Q: The target is an aldolase from Alphaproteobacteria.

Target sequence: MSTFDDRERAHESKFALDAELRFKAEARRNRLLGEWAAGLLGKTGDEARTYALTVVSSDFDEPGEEDVFRKISADLAGKADEATIRARMAECRAEARRQILEEI

Starting nanobody sequence: QVQLVESGGGVVQPGRSLRLSCAASGFTSKYYRMGWYRQAPGKQRELVASIRGSKGRKNYADSVKGRFTISRDNSKNTMYLQMNSLKPEDTAVYYCARFEITDTGEITIKVYWGQGTQVTVSS

Structure prediction before any mutation:
């Protein structure tokens, strides 16, 4: 994944210097992850949005990416394995940073 | 409309204390994080202290750990920063920040800043 890794390194450099951008990217990452997980749970529309809100808000109560991983793993038991979830979390982190940078 | 009003800044000698207050009003979300940031001339705005979650988890920059204390009074919607043993390096404009998640049919991430209060530490 060299192209993905190169893009991620560039985004991390910018976000290391700006706490507001880091916060926005973390929240966006969790929204994207929640939307993906909601799809695997068969949720659509308002149900999917409500589920994604639970993922975004969990970071406000307990810091760290591992707490989000634990929530997603528990919610997706039997629907996705650890490797799939962690790969998706990495994809969501990169995409979130790209989206936030485009919006500024 | 969210409003954040800082107060308590001033000019003090090294070693003295100041207490900053941030009164928040107009917010509509129970999902939020708040913190104090500061910006010295010619430098980027940096985190000083934050408080988040229902448990009130606190985080501090290394440069202020042991000297500064963040707290909140939810009944008054007010956050405080107690600044003890002030140093010239603490001179900056101090900003209150509130980070909200709102849901009005779409999940929205909003960041609000106060206007700032000046803290100057000089002999």
């Amino acid at each position: 994944m060299s192209t993905f890794d190169d893009r991620e390194r560039a985004h991390e450099s910018k976000f290391a210097l700006d706490a507001e951008l880091r916060f926005k990217a973390e929240a966006r990452r969790n929204r994207l992850l929640g939307e993906w997980a909601a799809g695997l749970l068969g949720k659509t529309g308002d149900e999917a949005r409500t589920y994604a809100l639970t993922v975004v808000s969990s970071d406000f109560d307990e810091p760290g990416e591992e707490d989000v991983f634990r929530k997603i793993s528990a919610d997706l038991a039997g629907k996705a394995d650890e490797a799939t979830i962690r790969a998706r979390m990495a994809e969501c982190r990169a995409e979130a940073r790209r989206q936030i940078l485009e919006e500024i | 409309q969210v409003q954040l009003v800082e107060s308590g800044g001033g000019v003090v000698q090294p070693g003295r204390s100041l207490r900053l207050s941030c009164a928040a009003s107009g917010f509509t979300s129970k999902y939020y994080r708040m913190g104090w940031y500061r910006q010295a001339p010619g430098k980027q705005r940096e985190l000083v202290a934050s408080i988040r979650g229902s448990k009130g988890r606190k985080n501090y920059a290394d440069s202020v750990k042991g000297r500064f204390t963040i707290s909140r009074d939810n009944s008054k919607n007010t956050m405080y920063l107690q600044m003890n043993s002030l140093k010239p390096e603490d001179t900056a404009v101090y900003y209150c920040a509130r980070f909200e998640i709102t849901d009005t049919g779409e999940i929205t991430i909003k960041v609000y800043w106060g206007q700032g209060t000046q803290v100057t530490v000089s002999s």

A: All structures and changes in binding discussed here are computed predictions, not experimental observations.

Q: What does S54T do in the binder's CDR2?

A: It is predicted to be tolerated, with no real change. S54 makes a backbone hydrogen bond to target D61, whereas threonine finds no lasting contact. The binder shifts, gaining some contacts and losing another, and the starting design remains the best so far.

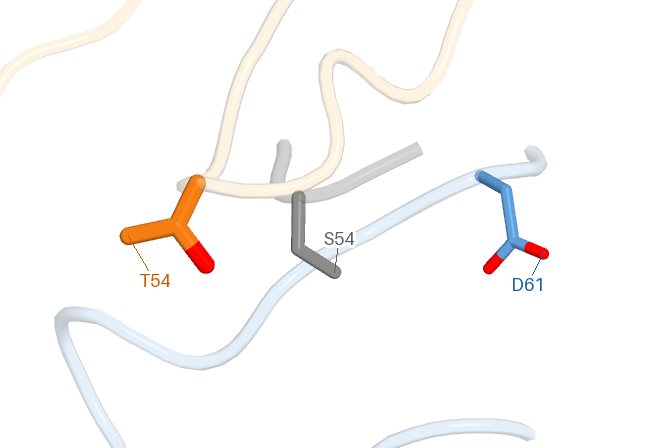
S54T is shown beside target D61, with the old side chain gray, the new one orange and target residues blue. Each close-up shows one of several predicted models, with close polar atoms joined by dashes; a bond that most other predictions lack is treated as absent in the text.

Q: What about R33I, R57I, G105E and V111F together?

A: The set is predicted to be tolerated but brings no gain, so it is not kept. I33 lies against target F23 and F60 as arginine did, and position 57 trades target P63 for E62. E105 retains the backbone hydrogen bond to target R49, while the larger F111 reaches target F23 and K24 as well as E20.

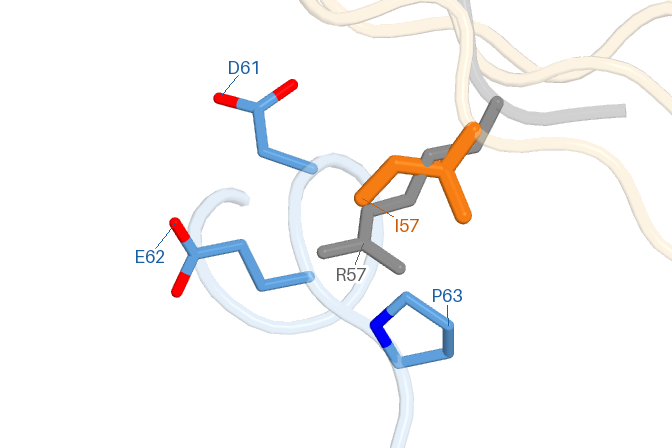
R57I is shown with target D61, E62 and P63.

Q: How does I109L in CDR3 fare?

A: The prediction is a tolerated, neutral substitution, and I109 stays. Leucine, similarly sized and equally hydrophobic, still covers target F23 and A27 and adds K24. Elsewhere, binder F99 gains target A19, while binder R33 loses F23.

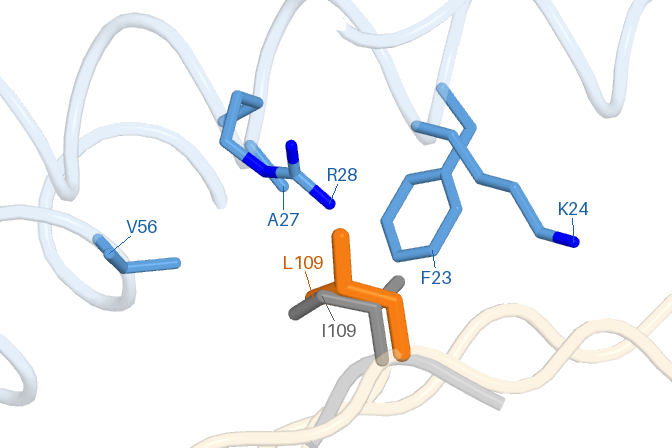
I109L appears among target F23, K24, A27, R28 and V56.

Q: And R33Y in CDR1?

A: It too is predicted to be tolerated without benefit, and is set aside. Tyrosine keeps arginine's contact with target F23 but not with F60. Gains elsewhere, including a salt bridge from binder E106 to target R31, may offset the loss.

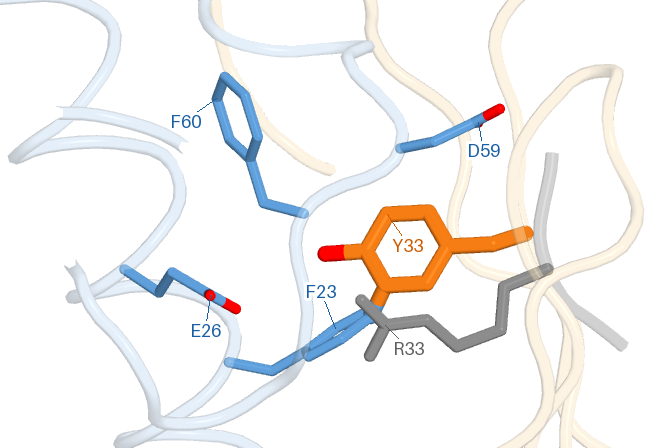
R33Y is drawn with target F23, E26, D59 and F60.

Q: What happens with R33P, I101T, G105P and V111L?

A: This combination is predicted to be severely damaging and is dropped. The original residues touch target F23, F60, V56, R49 and E20, but the variant cannot be placed reliably on the target. Two prolines could distort the loops, and threonine makes a hydrophobic contact more polar, though no single substitution can be blamed.

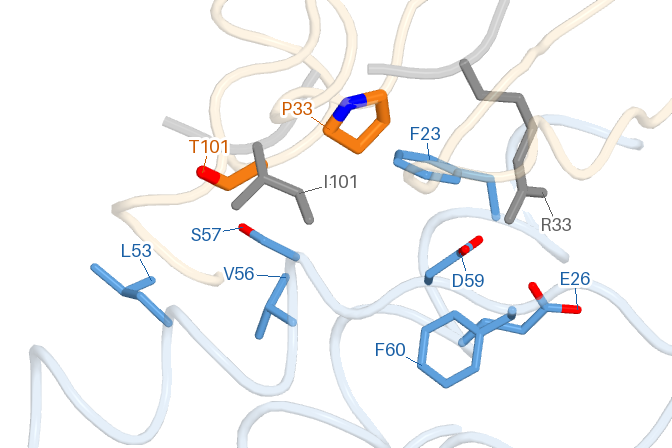
I101T and R33P are shown with target residues including F23, V56 and F60.

Q: What comes of Y32W, F99I, D103T and T108D?

A: Together they are predicted to be advantageous, and all four enter the best design so far. D108 forms a salt bridge with target R28, where threonine had no stable partner. T103 exchanges aspartate's salt bridge to target R49 for a backbone hydrogen bond and also rests against L53. Position 99 goes from target E20 and F23 to F23 and F60, while W32, like tyrosine, only grazes F60. The binder also shifts, so the credit belongs to the group.

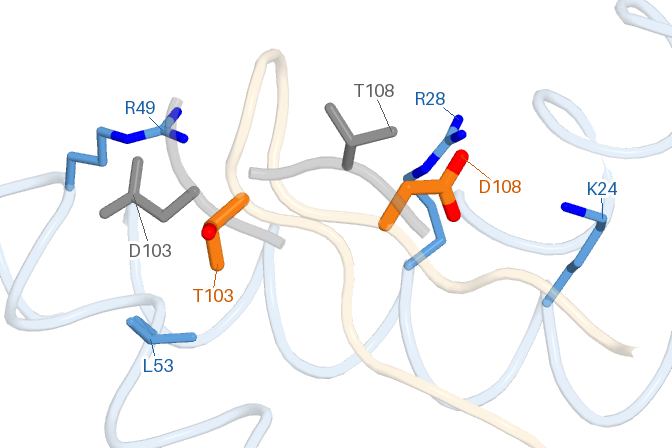
D103T and T108D appear with target K24, R28, R49 and L53.

Q: On that design, what does S54R do?

A: It is predicted to be tolerated, making little difference, so S54 stays. Neither serine nor arginine holds a contact with the target in this pose, which probably explains the indifference.

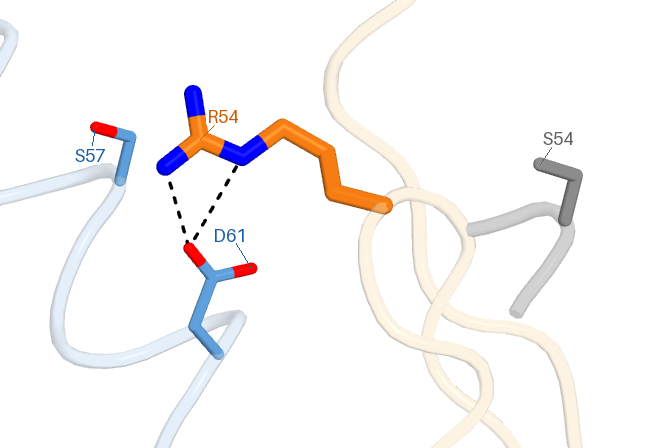
S54R is shown near target S57 and D61, with the old binder laid onto the new pose.

Q: How about Y31R, I99P, I101V and I109V?

A: This trial is predicted to be advantageous and becomes the best design so far. Binder Y31 only brushed the target, whereas arginine forms a salt bridge with D61 in its acidic loop. P99 keeps target F23 and F60, and V101 keeps V56 and F60 while giving up L53 and S57. V109 retains target F23, A27 and a backbone hydrogen bond to K24, and adds F60. Binder R33 and D108 also gain salt bridges to target E26 and K24, respectively. Better charge pairing may contribute, but the four effects cannot be separated.

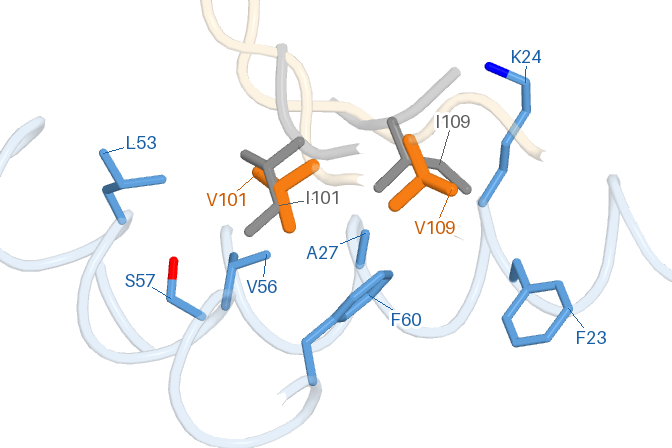
I109V and I101V are drawn with target residues including F23, A27, V56 and F60.

Q: What is the result of S54D, K55I, I107L and D108E?

A: They are predicted to be highly damaging, and none is kept. Binder positions 54 and 55 lose hydrogen bonds and a light contact, respectively, with target E62. Adding an acid and removing a lysine plausibly suits that acidic loop poorly. L107 keeps most of isoleucine's neighbours but loses target V56, and the salt bridge from position 108 moves from target K24 to R28.

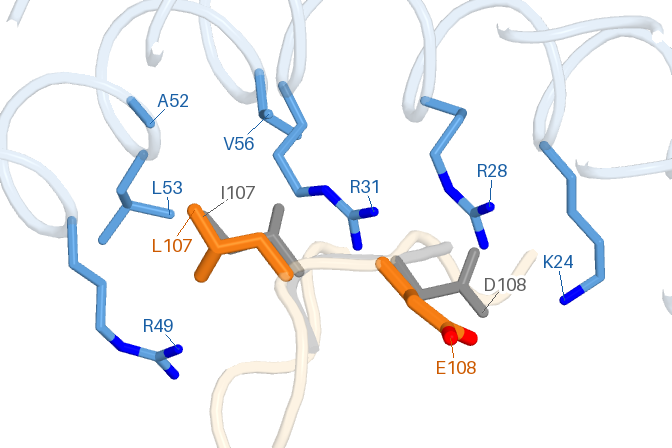
I107L and D108E are shown with target residues including K24, R28, R31 and V56.

Q: And W32L, R33Y, R52Y and R57Y?

A: These are predicted to be tolerated, leaving the best design so far unchanged. Y52 and Y57 spread over more of the target loop around P63 than the arginines did, and L32 gains target D59. Y33 keeps target F23 but loses the salt bridge to E26, which binder R31 picks up. The wider contact brings no net gain.

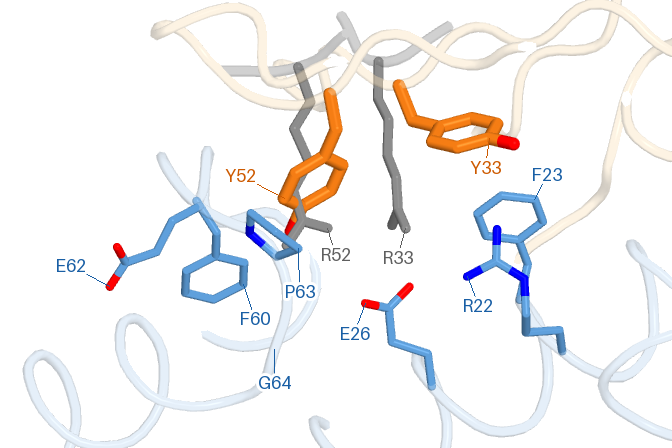
R52Y and R33Y appear with target residues including F23, E26, F60, E62 and P63.

Q: What does V111L do by itself?

A: It is predicted to be advantageous and is carried forward. Valine at this CDR3 position touches target E20 and F23. Leucine keeps both, reaches A19 and adds a backbone hydrogen bond to E20, although binder W113 loses its own contact with A19. The longer aliphatic side chain seems to fit this helix face better, a benefit hidden in the earlier trial with two prolines.

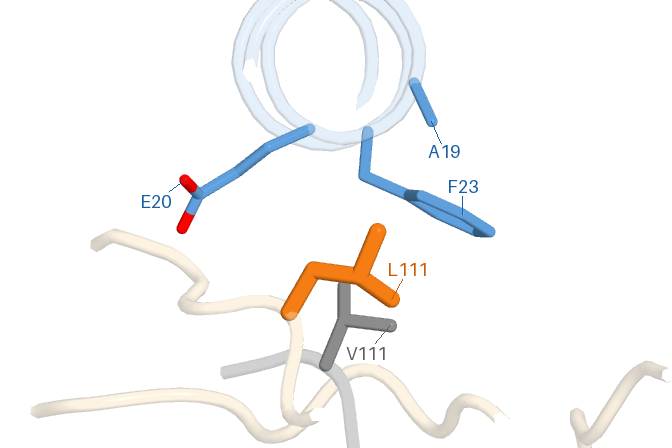
V111L is shown against target A19, E20 and F23.

Q: What follows from V101K, I107N, V109I and L111E?

A: The prediction is that they are severely damaging, so they are discarded. No dependable pose emerges from which to read new contacts. Previously, V101 and I107 both met target V56, I107 also lay against A52 and L53, and V109 and L111 shared F23. Three substitutions put charged or polar groups on these hydrophobic surfaces, a likely cause.

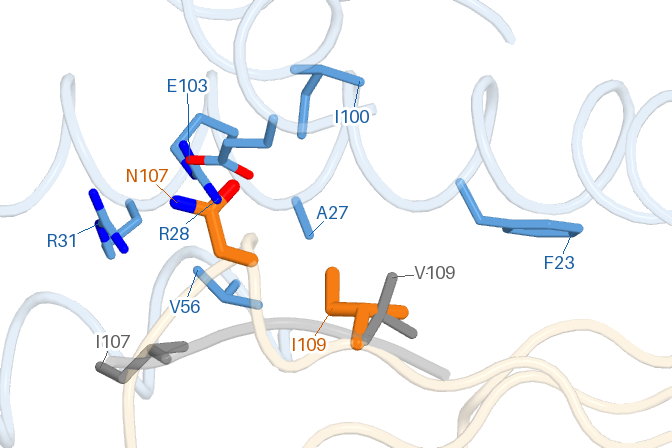
I107N and V109I are laid onto the earlier design's pose, near target residues including F23, A27, R31 and V56.

Q: How do S54R, V101L, T103D and G105E fare?

A: This set is predicted to be strongly damaging and is not adopted. R54 loses serine's backbone hydrogen bonds to target D59 and D61, and L101 only skims V56, where valine sat firmly. D103 loses target R49 and L53, and E105 gives up a backbone hydrogen bond to R49. Acids near an arginine might look attractive, but here this stretch of CDR3 appears to loosen.

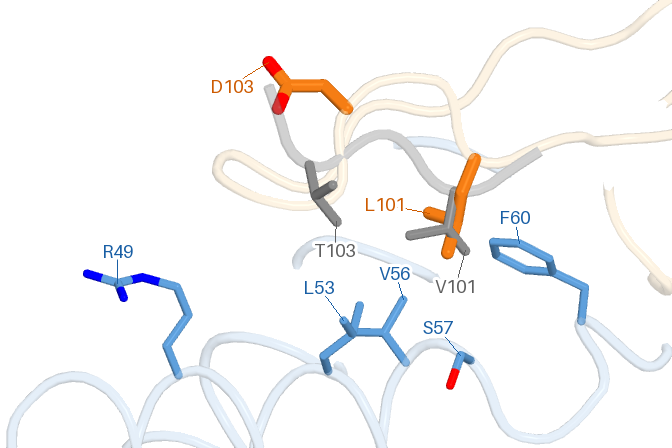
V101L and T103D are drawn with target R49, L53, V56, S57 and F60.

Q: What about W32Y, S54R, K55S and P99F?

A: They are predicted to be very damaging, and the best design so far stands. R54 loses the backbone hydrogen bonds to target D59 and D61, though S55 still bonds to D61. Position 32 remains marginal, and F99 meets target F23 as proline did. Binder L111 loses target A19 and its hydrogen bond to E20, suggesting that the disturbance spreads beyond the substituted sites.

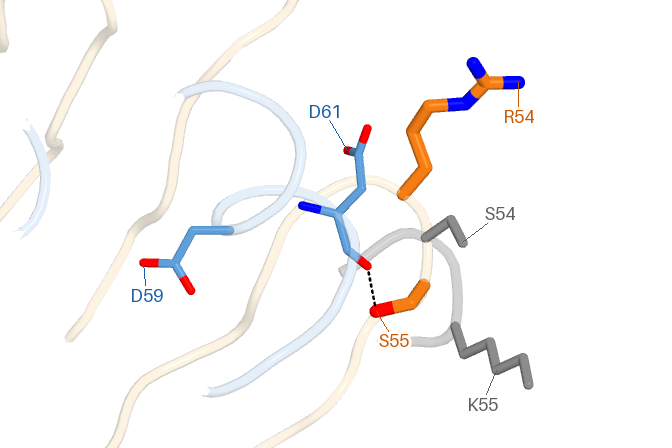
S54R and K55S appear beside target D59 and D61.

Q: What does K55N do alone?

A: It is predicted to be damaging, so K55 stays. Lysine lies against target D61 and makes a backbone hydrogen bond to it, while asparagine has no persistent contact. A long, positive side chain probably suits this acidic loop better.

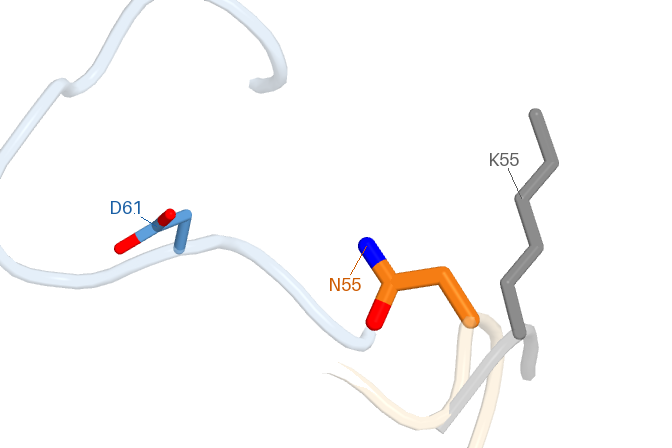
K55N is shown with target D61.

Q: And S54R alone, on the present design?

A: It is predicted to be tolerated, with no advantage, and is not kept. Arginine loses the backbone hydrogen bond to target D59 but retains the one to D61, and binder R52 gains contacts with D61 and E62. S54R alone therefore seems insufficient to explain the large losses in the combinations containing it.

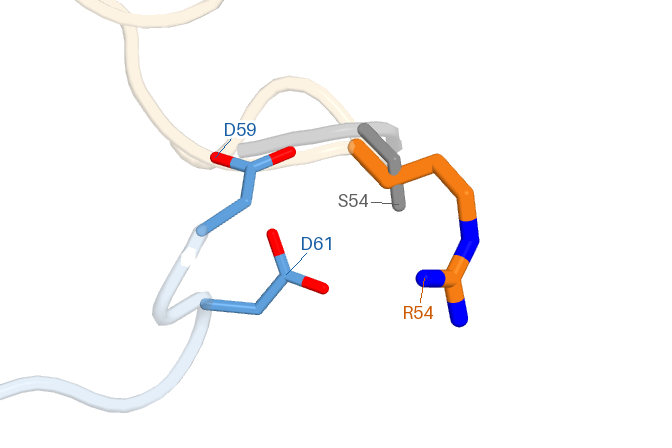
S54R is drawn next to target D59 and D61.

Q: How does L111F turn out?

A: Phenylalanine is predicted to be highly damaging, and leucine remains. The ring still touches target E20 and F23 but loses A19 and the backbone hydrogen bond to E20. Binder R52 and K55 also lose hydrogen bonds to the target loop, so its bulk may alter how the binder sits. F111 was tolerated earlier, but against valine, in a different design and alongside other substitutions.

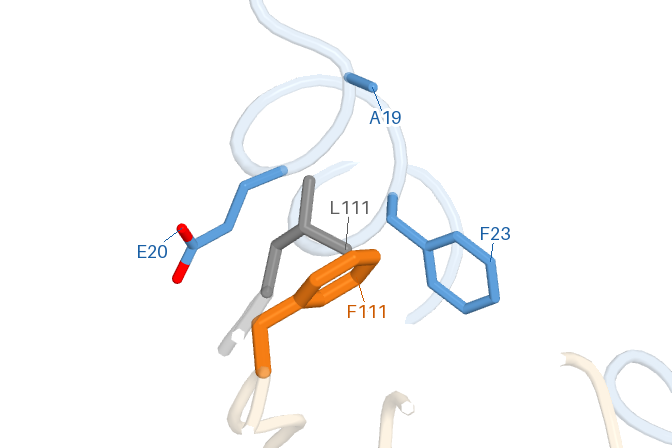
L111F appears with target A19, E20 and F23.

Q: What about L111K?

A: It is predicted to be severely damaging and is rejected. Leucine's contacts with target A19, E20 and F23 give way to a pose too uncertain to interpret. Despite the nearby acid E20, the site seems to favor hydrophobic packing over a positive charge.

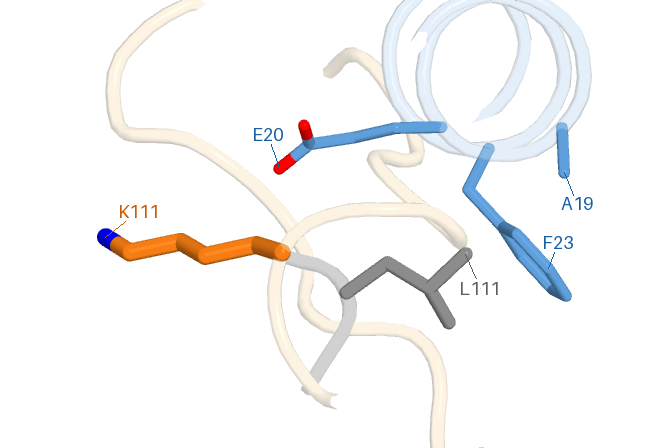
L111K is laid onto the earlier design's pose beside target A19, E20 and F23.

Q: What happens with G53L, S54R, D108Y and L111I?

A: The four are predicted to be strongly damaging and are left out. Y108 loses aspartate's salt bridge to target K24. I111 gains K24 but loses target A19 and the hydrogen bond to E20. In CDR2, L53 makes only slight contact, as glycine did, and R54 holds target D59 but not D61. Any of these losses could contribute.

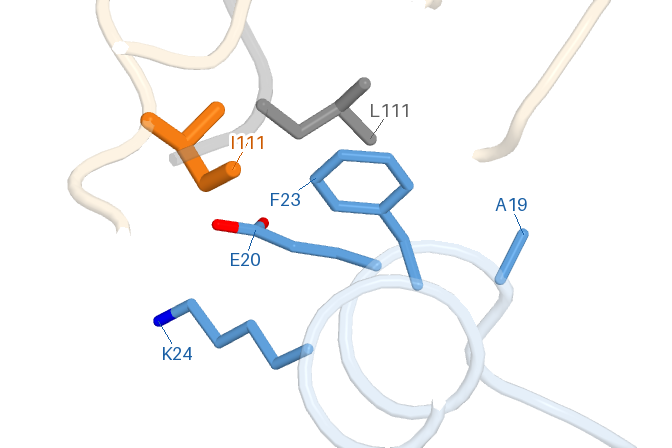
L111I is shown with target A19, E20, F23 and K24.

Q: Which design is best overall?

A: It is the one carrying Y31R, Y32W, F99P, I101V, D103T, T108D, I109V and V111L. It is predicted to be far better than the start, with a confidently modelled interface.

Final sequence: QVQLVESGGGVVQPGRSLRLSCAASGFTSKRWRMGWYRQAPGKQRELVASIRGSKGRKNYADSVKGRFTISRDNSKNTMYLQMNSLKPEDTAVYYCARPEVTTTGEIDVKLYWGQGTQVTVSS

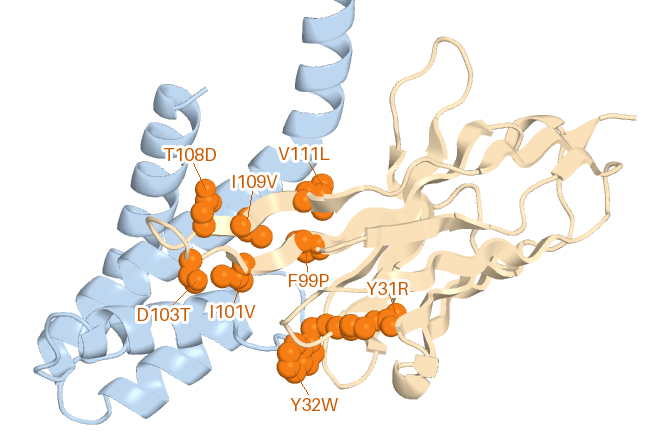
The whole final complex has the target in pale blue and the binder in pale orange, with side chains that differ from the start as orange spheres.

Q: What does this target want from a binder?

A: The predictions favor a CDR3 that lays aliphatic side chains along the target's helices. Binder P99, V109 and L111 gather around target F23, V101 meets V56, and I107 sits among target R31, R49, A52, L53 and V56. Leucine at 111 is the clearest preference, beating valine, phenylalanine and lysine in single substitutions.

Around that core, binder T103 and G105 make backbone hydrogen bonds to target R49, and binder R33, E106 and D108 pair with target E26, R31 and K24, respectively, though R33 appears replaceable. CDR2 follows the acidic target loop from D59 to P63, where lysine is favored over asparagine at binder position 55, and position 54 accepts serine or arginine.

The predictions argue against charge or an aromatic ring in place of L111. Less certainly, because those substitutions came in groups, they also disfavor polar residues at 101 and 107, prolines at 33 and 105, a more acidic CDR2 and the loss of D108.